# Reading a Strand-and-Loop Surface: A Nanobody against a Bacterial Dehydratase

The surface covered here is built mostly from neighboring strands, with a loop at one side. Small aliphatic and polar side chains dominate it, broken up by a few charged groups, and the strands also offer backbone groups for hydrogen bonding. It belongs to 3-hydroxyacyl-ACP dehydratase from Chitinophagaceae, an enzyme of fatty acid synthesis. The binder is a nanobody, a single antibody domain that makes contact mainly through its three CDR loops.

Every structure here is predicted, and the binding verdicts are calculated from the interfaces in those structures; nothing was measured.

Target sequence: MLLQNNFFAIQATHTEAQRIVASCTIDPEHAIFEGHFPKQPVVPGVCMVQMIKEILEQGIGKKLFLRAASQLKFLQLLVPQKGAIITADLSWKTDDENRYILTASLLYEEKAVMKMNAHFTEM

Starting nanobody sequence: QVQLVESGGGLVQPGGSLRLSCAASGFTIKYASMNWYRQVPGQGLEWVTSINHQGTPKYADSVKGRFTVSRDNPKSTVSLQMNSLKPEDTGVYYCMAVEVTYRVKKHWGQGTQVTVSS

The predicted pose of the binder on its target:
């Protein structure tokens, strides 16, 4: 499922050779939050992983296959709020087999809400 | 040394139009999203519209079809064309930039007053 321009939107990016920093917003009125929200809507962890994948694909310029999401940590709940800016900070390396070894964080108000190490290959 | 300066506010009758401008200095807006917020009397700060670094706009439901945001990166300006103005649009309008470099920074302007009244 493509989340960009539906669930989240990239507002601006800064790209270096093997790093991308992006500012993003999440739609607090998205239908995903209707089914969940008992008393406080929360961004699902799978959506955070997909956001990172889509940002990485934009940074590399290629469609990618997620092979493994190792060391996945959800450090704080991310509550969707109007105007909230989520920072994605992605760094990667390429190995001899054209695999992308990613280290990524999502931050809110300068605090990490999620950290991930993952391996991707070009599709 | 970063500055955002709004201009173009004023008094206008209902149904009229105004064009706001936001001039940026001290950074390049090419790598920023540009945003308009307003402080409406008796209410908190309300998001009005955004235009991302690629020029794609988004609008609050209350202004869709009446307001148009645009950016001119070479001139370091953002404009907000406001048509079919209503008394409910009265407020102080602020320009805000989300600049993305090594890290993400927000910059706010000082605001410009828009008053829609007979």

Residues are numbered sequentially along each chain. In the starting model, CDR1 residue S33 and CDR2 residue N52 rest on target Q11. H53, also in CDR2, pairs backbone to backbone with Q11 and packs against Q11 and A12. From CDR3, V98 meets target I85, V100 sits among A12, T13, H14 and V21, Y102 lies against R19, and V104 covers T87. Framework residue W47 packs on target K82.

Each variant is compared with the parent, meaning the best design so far.

## 1. V100G

The edit falls in the middle of CDR3. In the parent, V100 packs against target residues A12, T13, H14 and V21. Replacing it with glycine is predicted to be damaging. The model finds no reliable placement for G100, so its contacts cannot be read. A likely reason is that glycine has no side chain with which to replace valine's hydrophobic packing. The parent keeps V100.

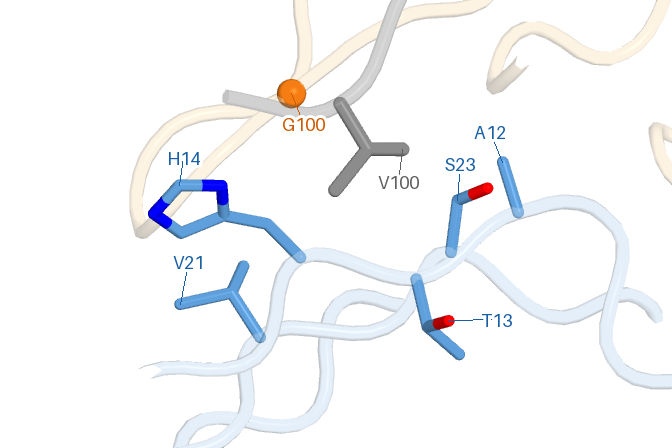
V100G, with the old side chain in gray, the new one in orange and target residues A12, T13, H14, V21 and S23 in blue, laid onto the parent's pose. Throughout, dashed lines are the polar contacts of just the one model drawn; the description keeps to bonds found in a majority of the models.

## 2. H53S

H53, in CDR2, pairs through its backbone with target Q11, while its side chain packs on Q11 and A12. The serine variant is predicted to be advantageous and becomes the new parent. S53 keeps the backbone pairing and the packing on A12, and its side chain adds a hydrogen bond to the backbone of Q11. That extra polar contact probably helps.

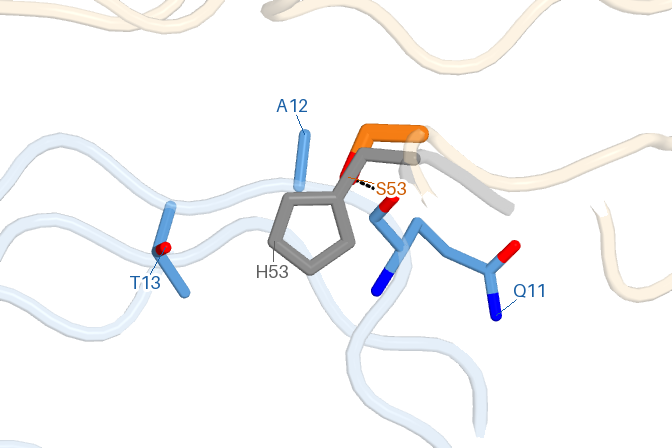
H53S beside target residues Q11, A12 and T13.

## 3. Y102F

Y102 lies in CDR3, where its backbone hydrogen-bonds to target R19. The edit to phenylalanine removes only the side chain's hydroxyl, yet it is predicted to be damaging. F102 has no dependable modeled position. Since the recorded hydrogen bond comes from the backbone, which both residues have, the contacts do not explain the loss. Y102 stays.

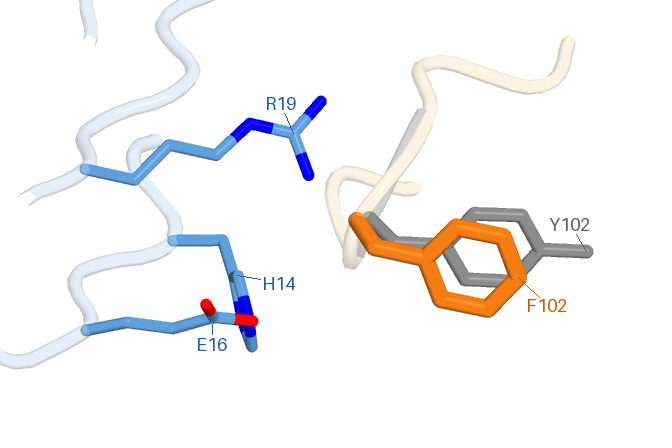
Y102F near target residues H14, E16 and R19.

## 4. K58D

At the end of CDR2, K58 makes only slight contact with target A9. Changing it to aspartate reverses the charge, and the prediction is advantageous, so D58 joins S53 in the parent. The new residue lightly touches target K82, while the binder's own K64 now comes close to that same lysine. Removing one positive charge from the neighborhood of K82 plausibly eases repulsion.

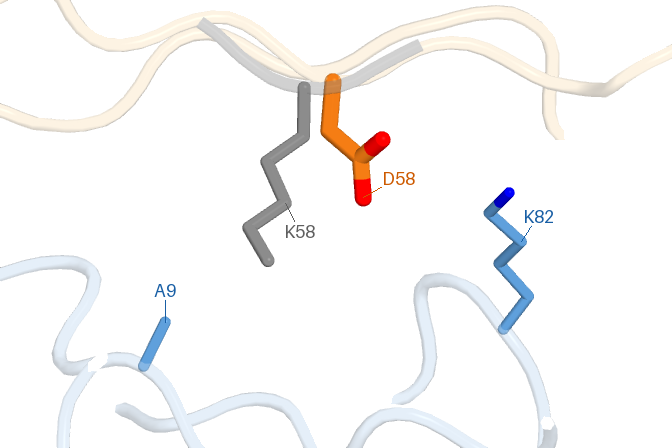
K58D beside target residues A9 and K82.

## 5. K30S + Y31K + S33A + S53F

This variant changes three CDR1 residues and one in CDR2. In the parent, K30 has no steady contact, Y31 grazes target A12, and S33 packs on Q11. S53 holds Q11 through backbone pairing and a side-chain hydrogen bond, and packs on A12.

Together the edits are predicted to be advantageous, and all four are carried forward. The CDR1 contacts hardly change. F53 gives up the side-chain hydrogen bond but keeps the backbone pairing and packs across I10, Q11, A12 and T13; elsewhere, V98 loses I85. The broad aromatic ring may contribute, although nothing here separates it from the other three edits.

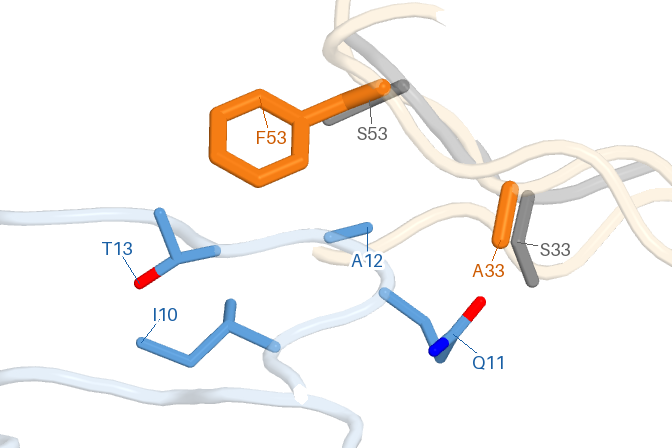
S53F and S33A against target residues I10, Q11, A12 and T13.

## 6. D58S

D58 touches target K82 only lightly in this parent. Serine in its place is predicted to be tolerated, with no clear difference either way, and the parent keeps D58. S58 has no steady contact with the target. Losing so slight a contact probably costs little, and the result suggests that position 58 can do without a negative charge here.

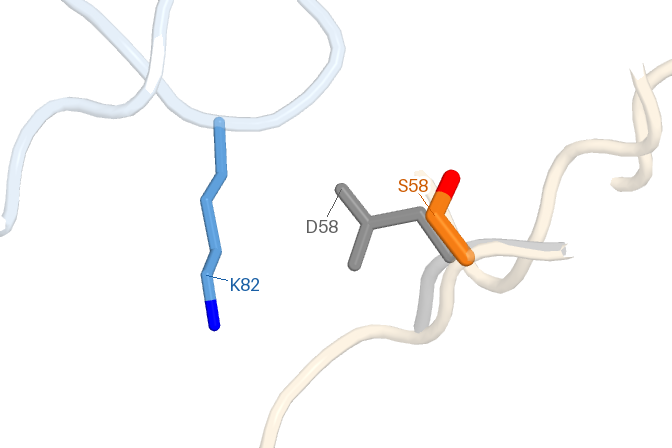
D58S near target residue K82.

## 7. T101S + Y102R

Both edits are in CDR3. T101 grazes target residues H14 and V21, while Y102 hydrogen-bonds to R19 through its backbone. The pair is predicted to be tolerated, about level with the parent, and is not adopted. S101 repeats the light contacts of T101. R102 keeps the backbone hydrogen bond and adds packing and a salt bridge with E16, but it also brings its positive charge close to R19. Attraction to one and repulsion from the other may roughly cancel.

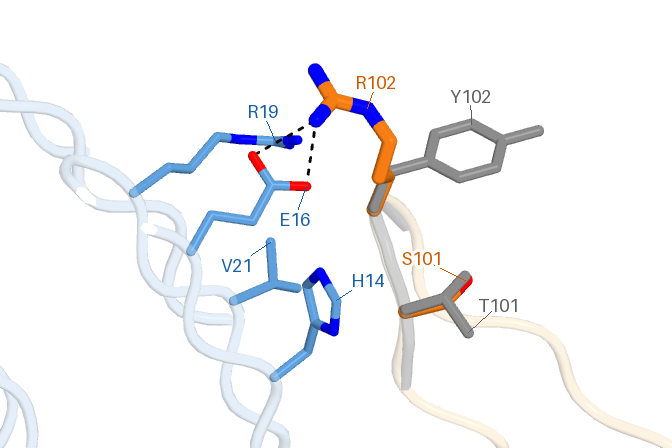
Y102R and T101S near target residues H14, E16, R19 and V21.

## 8. R103V + V104W

Here two neighbors near the end of CDR3 change. R103 barely reaches target V21, and V104 packs on T87. The double edit is predicted to be severely damaging, and neither new residue can be placed with confidence. Tryptophan is far bulkier than valine and may not fit, but the two edits were not tested apart. The parent is unchanged.

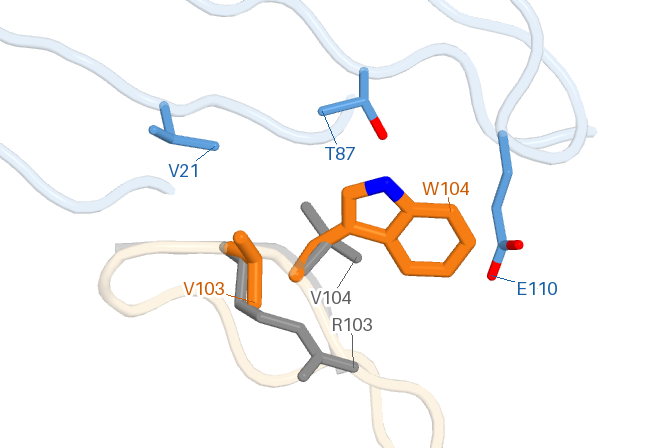
V104W and R103V with target residues V21, T87 and E110.

## 9. V100D

V100 packs on target residues A12, T13 and V21 in the current parent. Aspartate at this position is predicted to be strongly damaging, and its pose is too uncertain to yield contacts. The likely reason is that a charged side chain is a poor substitute for valine's hydrophobic packing. V100 is retained.

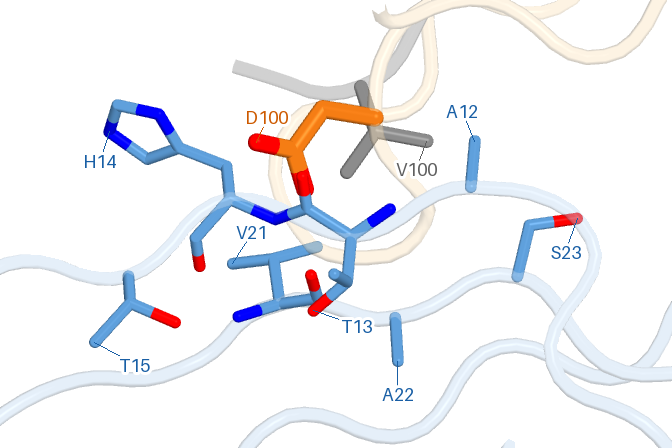
V100D laid onto the parent's pose, with target residues A12, T13, H14, T15, V21, A22 and S23.

## 10. F53I + Y102D

F53 spreads over target residues I10, Q11, A12 and T13 and pairs with the backbone of Q11; Y102 reaches R19 with its backbone. The two edits together are predicted to be damaging, so the parent stands. I53 preserves the backbone pairing but packs only on A12, whereas D102 retains the backbone hydrogen bond to R19. The visible loss is at position 53, but these contacts do not establish which edit does the harm.

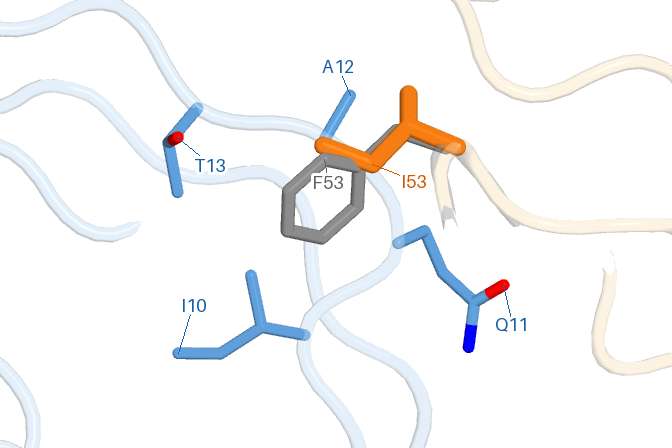
F53I beside target residues I10, Q11, A12 and T13.

## 11. E99T + Y102R

E99 has no steady contact in the parent, and Y102 offers its backbone hydrogen bond to target R19. With both replaced, the variant is predicted to be advantageous, and T99 and R102 enter the parent. R102 keeps the backbone bond and forms a salt bridge with E16, again close to the like charge of R19. V104 also gains packing on S23. The salt bridge may help, but the same arginine paired with T101S gave no clear gain, so the benefit cannot be assigned to it alone.

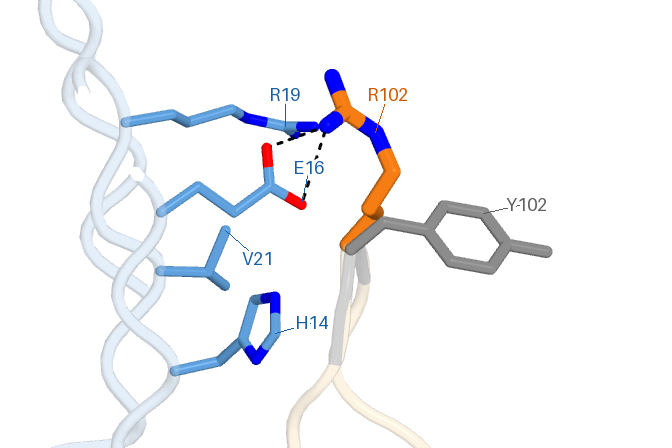
Y102R near target residues H14, E16, R19 and V21.

## 12. N52Y

The side chain of N52, in CDR2, hydrogen-bonds to the backbone of target I10 and packs on Q11. Exchanging it for tyrosine is predicted to be damaging, and N52 remains. Y52 is not short of contacts: it packs on A9 and Q11 and hydrogen-bonds to T25. It does lose the bond to the I10 backbone, which the new contacts apparently fail to repay.

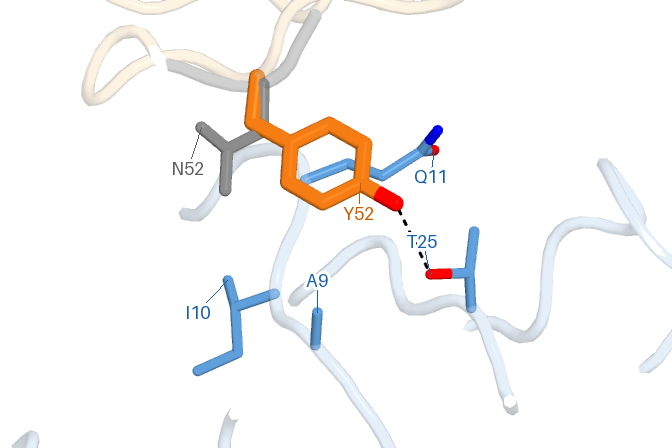
N52Y with target residues A9, I10, Q11 and T25.

## 13. K31E + A33E + D58N + V98S

Four positions across all three CDRs change. K31 grazes target residues A12 and T13, A33 packs on Q11, D58 forms a salt bridge with K82, and V98 packs on I85. The combination is predicted to be severely damaging and is set aside.

E31 gains backbone pairing and packing with T13 and a hydrogen bond to T15, and E33 still packs on Q11. N58, however, has no steady contact, and S98 merely grazes A12. The whole pose shifts: W47 leaves K82 and G83, and F53 leaves Q11. The new contacts probably do not offset these losses, though no single edit can be blamed.

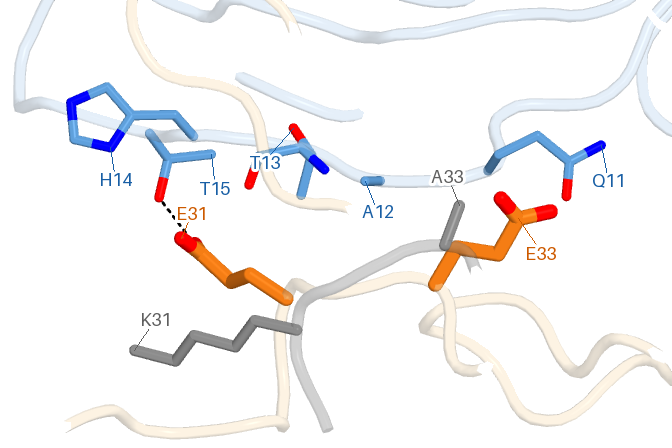
K31E and A33E near target residues Q11, A12, T13, H14 and T15.

## 14. F53D

This edit tests position 53 alone. F53 packs on target residues I10, Q11, A12 and T13 and pairs with the Q11 backbone. Aspartate is predicted to be tolerated, about equal to the parent, which keeps F53. D53 retains the backbone pairing but packs only on A12. The contacts do not explain why losing so much aromatic packing costs so little.

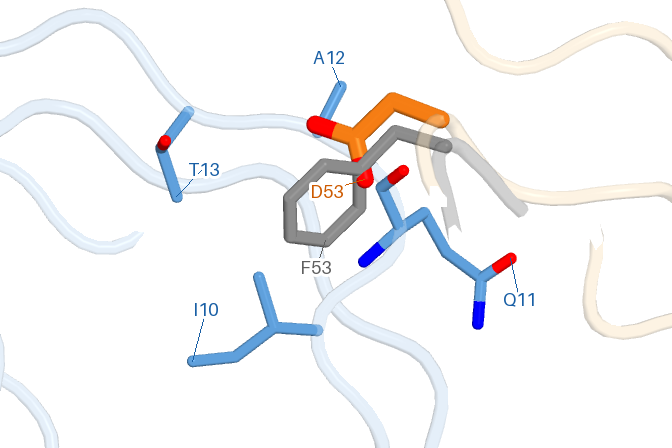
F53D beside target residues I10, Q11, A12 and T13.

## 15. V100T

V100 once more packs on target residues A12, T13, H14 and V21. The threonine variant is predicted to be tolerated, neither better nor worse to any clear degree, and valine stays. T100 packs on A12, T13, V21 and A22 and hydrogen-bonds to S23. Elsewhere, F53 loses I10 and T13, and D58 loses its salt bridge with K82. Threonine is close to valine in size, which probably lets it occupy the same site.

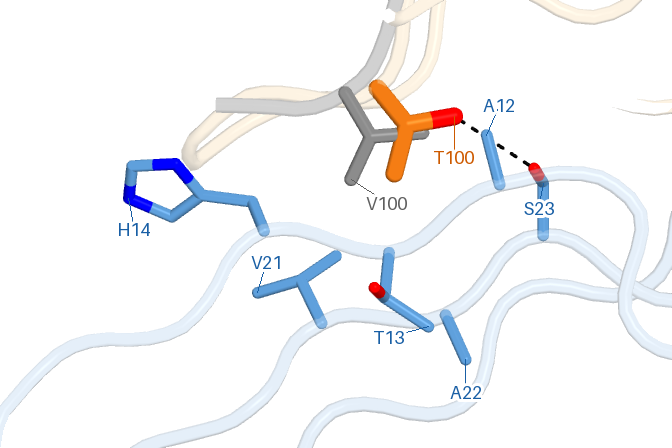
V100T among target residues A12, T13, H14, V21, A22 and S23.

## 16. K31Q + F53H + V100Y + V104N

In the parent, K31 grazes target residues A12 and T13, F53 covers I10 through T13 and pairs with Q11, V100 packs on A12, T13, H14 and V21, and V104 packs on S23 and T87. Changing all four is predicted to be severely damaging, and none is kept. No new residue has a trustworthy position. Tyrosine's bulk at position 100 is one possible cause, but the edits cannot be disentangled.

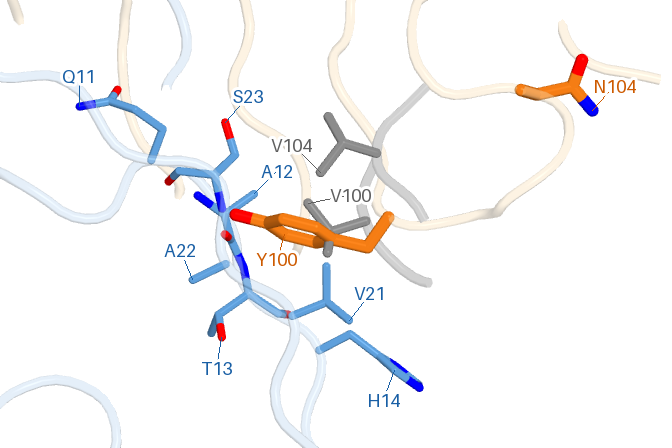
V100Y and V104N laid onto the parent's pose, with target residues Q11, A12, T13, H14, V21, A22 and S23.

## 17. F53Y + T56L + D58E + T101S

Three of these edits are in CDR2 and one is in CDR3. F53 has its broad packing and backbone pairing, T56 has no steady contact, D58 forms a salt bridge with target K82, and T101 grazes H14 and V21. The set is predicted to be advantageous, and all four edits are carried forward.

Y53 keeps the backbone pairing with Q11, packs on I10, A12 and T13, and hydrogen-bonds to Q58. L56 lightly touches N5 and A9, E58 exchanges the salt bridge for hydrogen bonds to Q11 and T25, and S101 behaves like T101. The added hydrogen bonds plausibly help, but the gain belongs to the set.

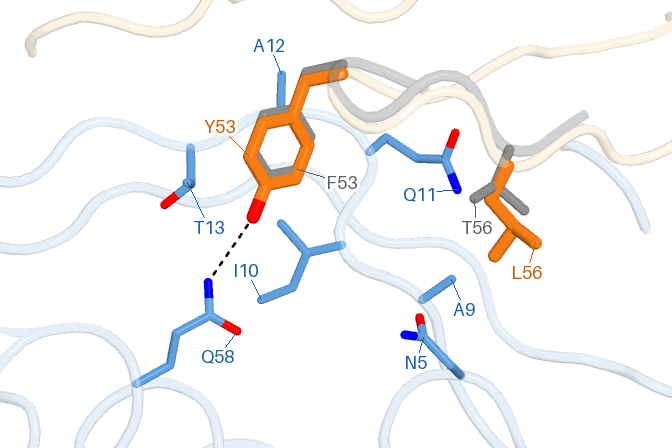
F53Y and T56L with target residues N5, A9, I10, Q11, A12, T13 and Q58.

## 18. Y53H + E58K

Both edits are in CDR2. Y53 packs on target residues I10, A12 and T13, pairs with the Q11 backbone and hydrogen-bonds to Q58; E58 hydrogen-bonds to Q11 and T25. Their joint replacement is predicted to be severely damaging, so the parent stands. H53 keeps the backbone pairing but packs only on Q11 and A12, and K58 has no steady contact. R102 gains packing on R19, and K64 no longer crowds K82. The lost side-chain hydrogen bonds are a probable cause, shared between the two edits.

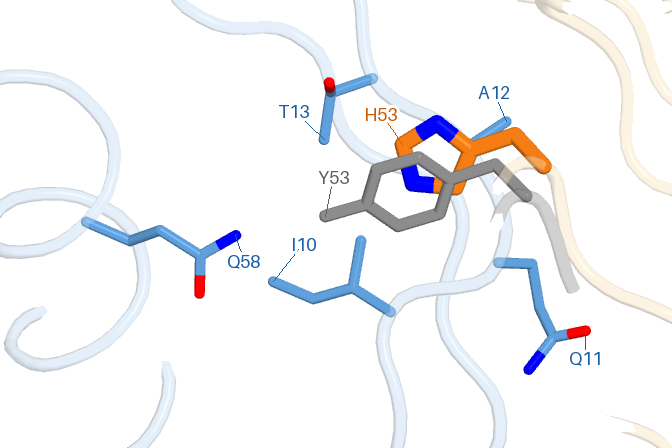
Y53H near target residues I10, Q11, A12, T13 and Q58.

## The best design

The best design overall is the variant from section 17, predicted to be far better than the starting nanobody. It differs from the start by S30, K31, A33, Y53, L56, E58, T99, S101 and R102.

Final nanobody sequence: QVQLVESGGGLVQPGGSLRLSCAASGFTISKAAMNWYRQVPGQGLEWVTSINYQGLPEYADSVKGRFTVSRDNPKSTVSLQMNSLKPEDTGVYYCMAVTVSRRVKKHWGQGTQVTVSS

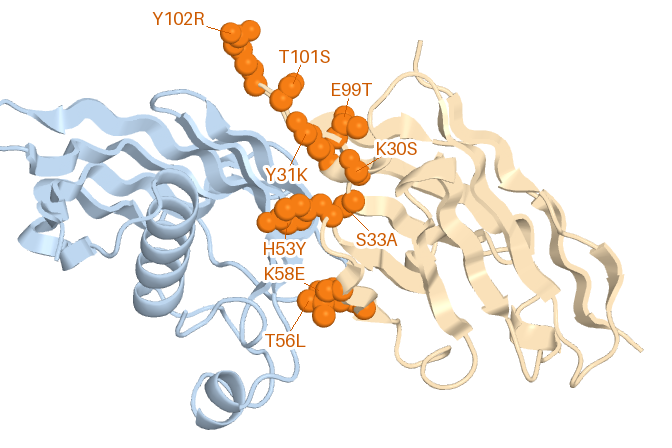
The whole final complex, with the target in pale blue, the binder in pale orange and the side chains that differ from the start as orange spheres.

## What this target wants from a binder

The predictions favor a compact, uncharged, branched side chain at binder position 100, facing target residues A12, T13 and V21. Valine and threonine both serve; glycine and aspartate do not, and tyrosine appears only in a failed combination. Nearby, V104 packs on S23 and T87. Its replacements, tryptophan and asparagine, also fail only in company, so keeping valine is the cautious choice.

CDR2 works along the strand containing I10 to T13. N52 is best left alone, since its side chain bonds to the I10 backbone and tyrosine is predicted to be worse. Position 53 is more permissive: serine improves on histidine, and aspartate matches phenylalanine. Tyrosine, which adds a bond to Q58, belongs to the best set, while isoleucine and a return to histidine appear in losing pairs.

Charge matters at the margins. At position 58, near target K82, the predictions favor replacing lysine. Aspartate and serine score alike, and glutamate is part of the best design. At position 102, arginine can pair with E16 despite the nearby R19, but its benefit depends on the accompanying edits; phenylalanine is predicted to be worse than tyrosine.

The main things to avoid are a charge or an empty space at position 100, the loss of N52, and a lysine at position 58. Contact count alone is a poor guide, because Y52 gained partners and still fared worse.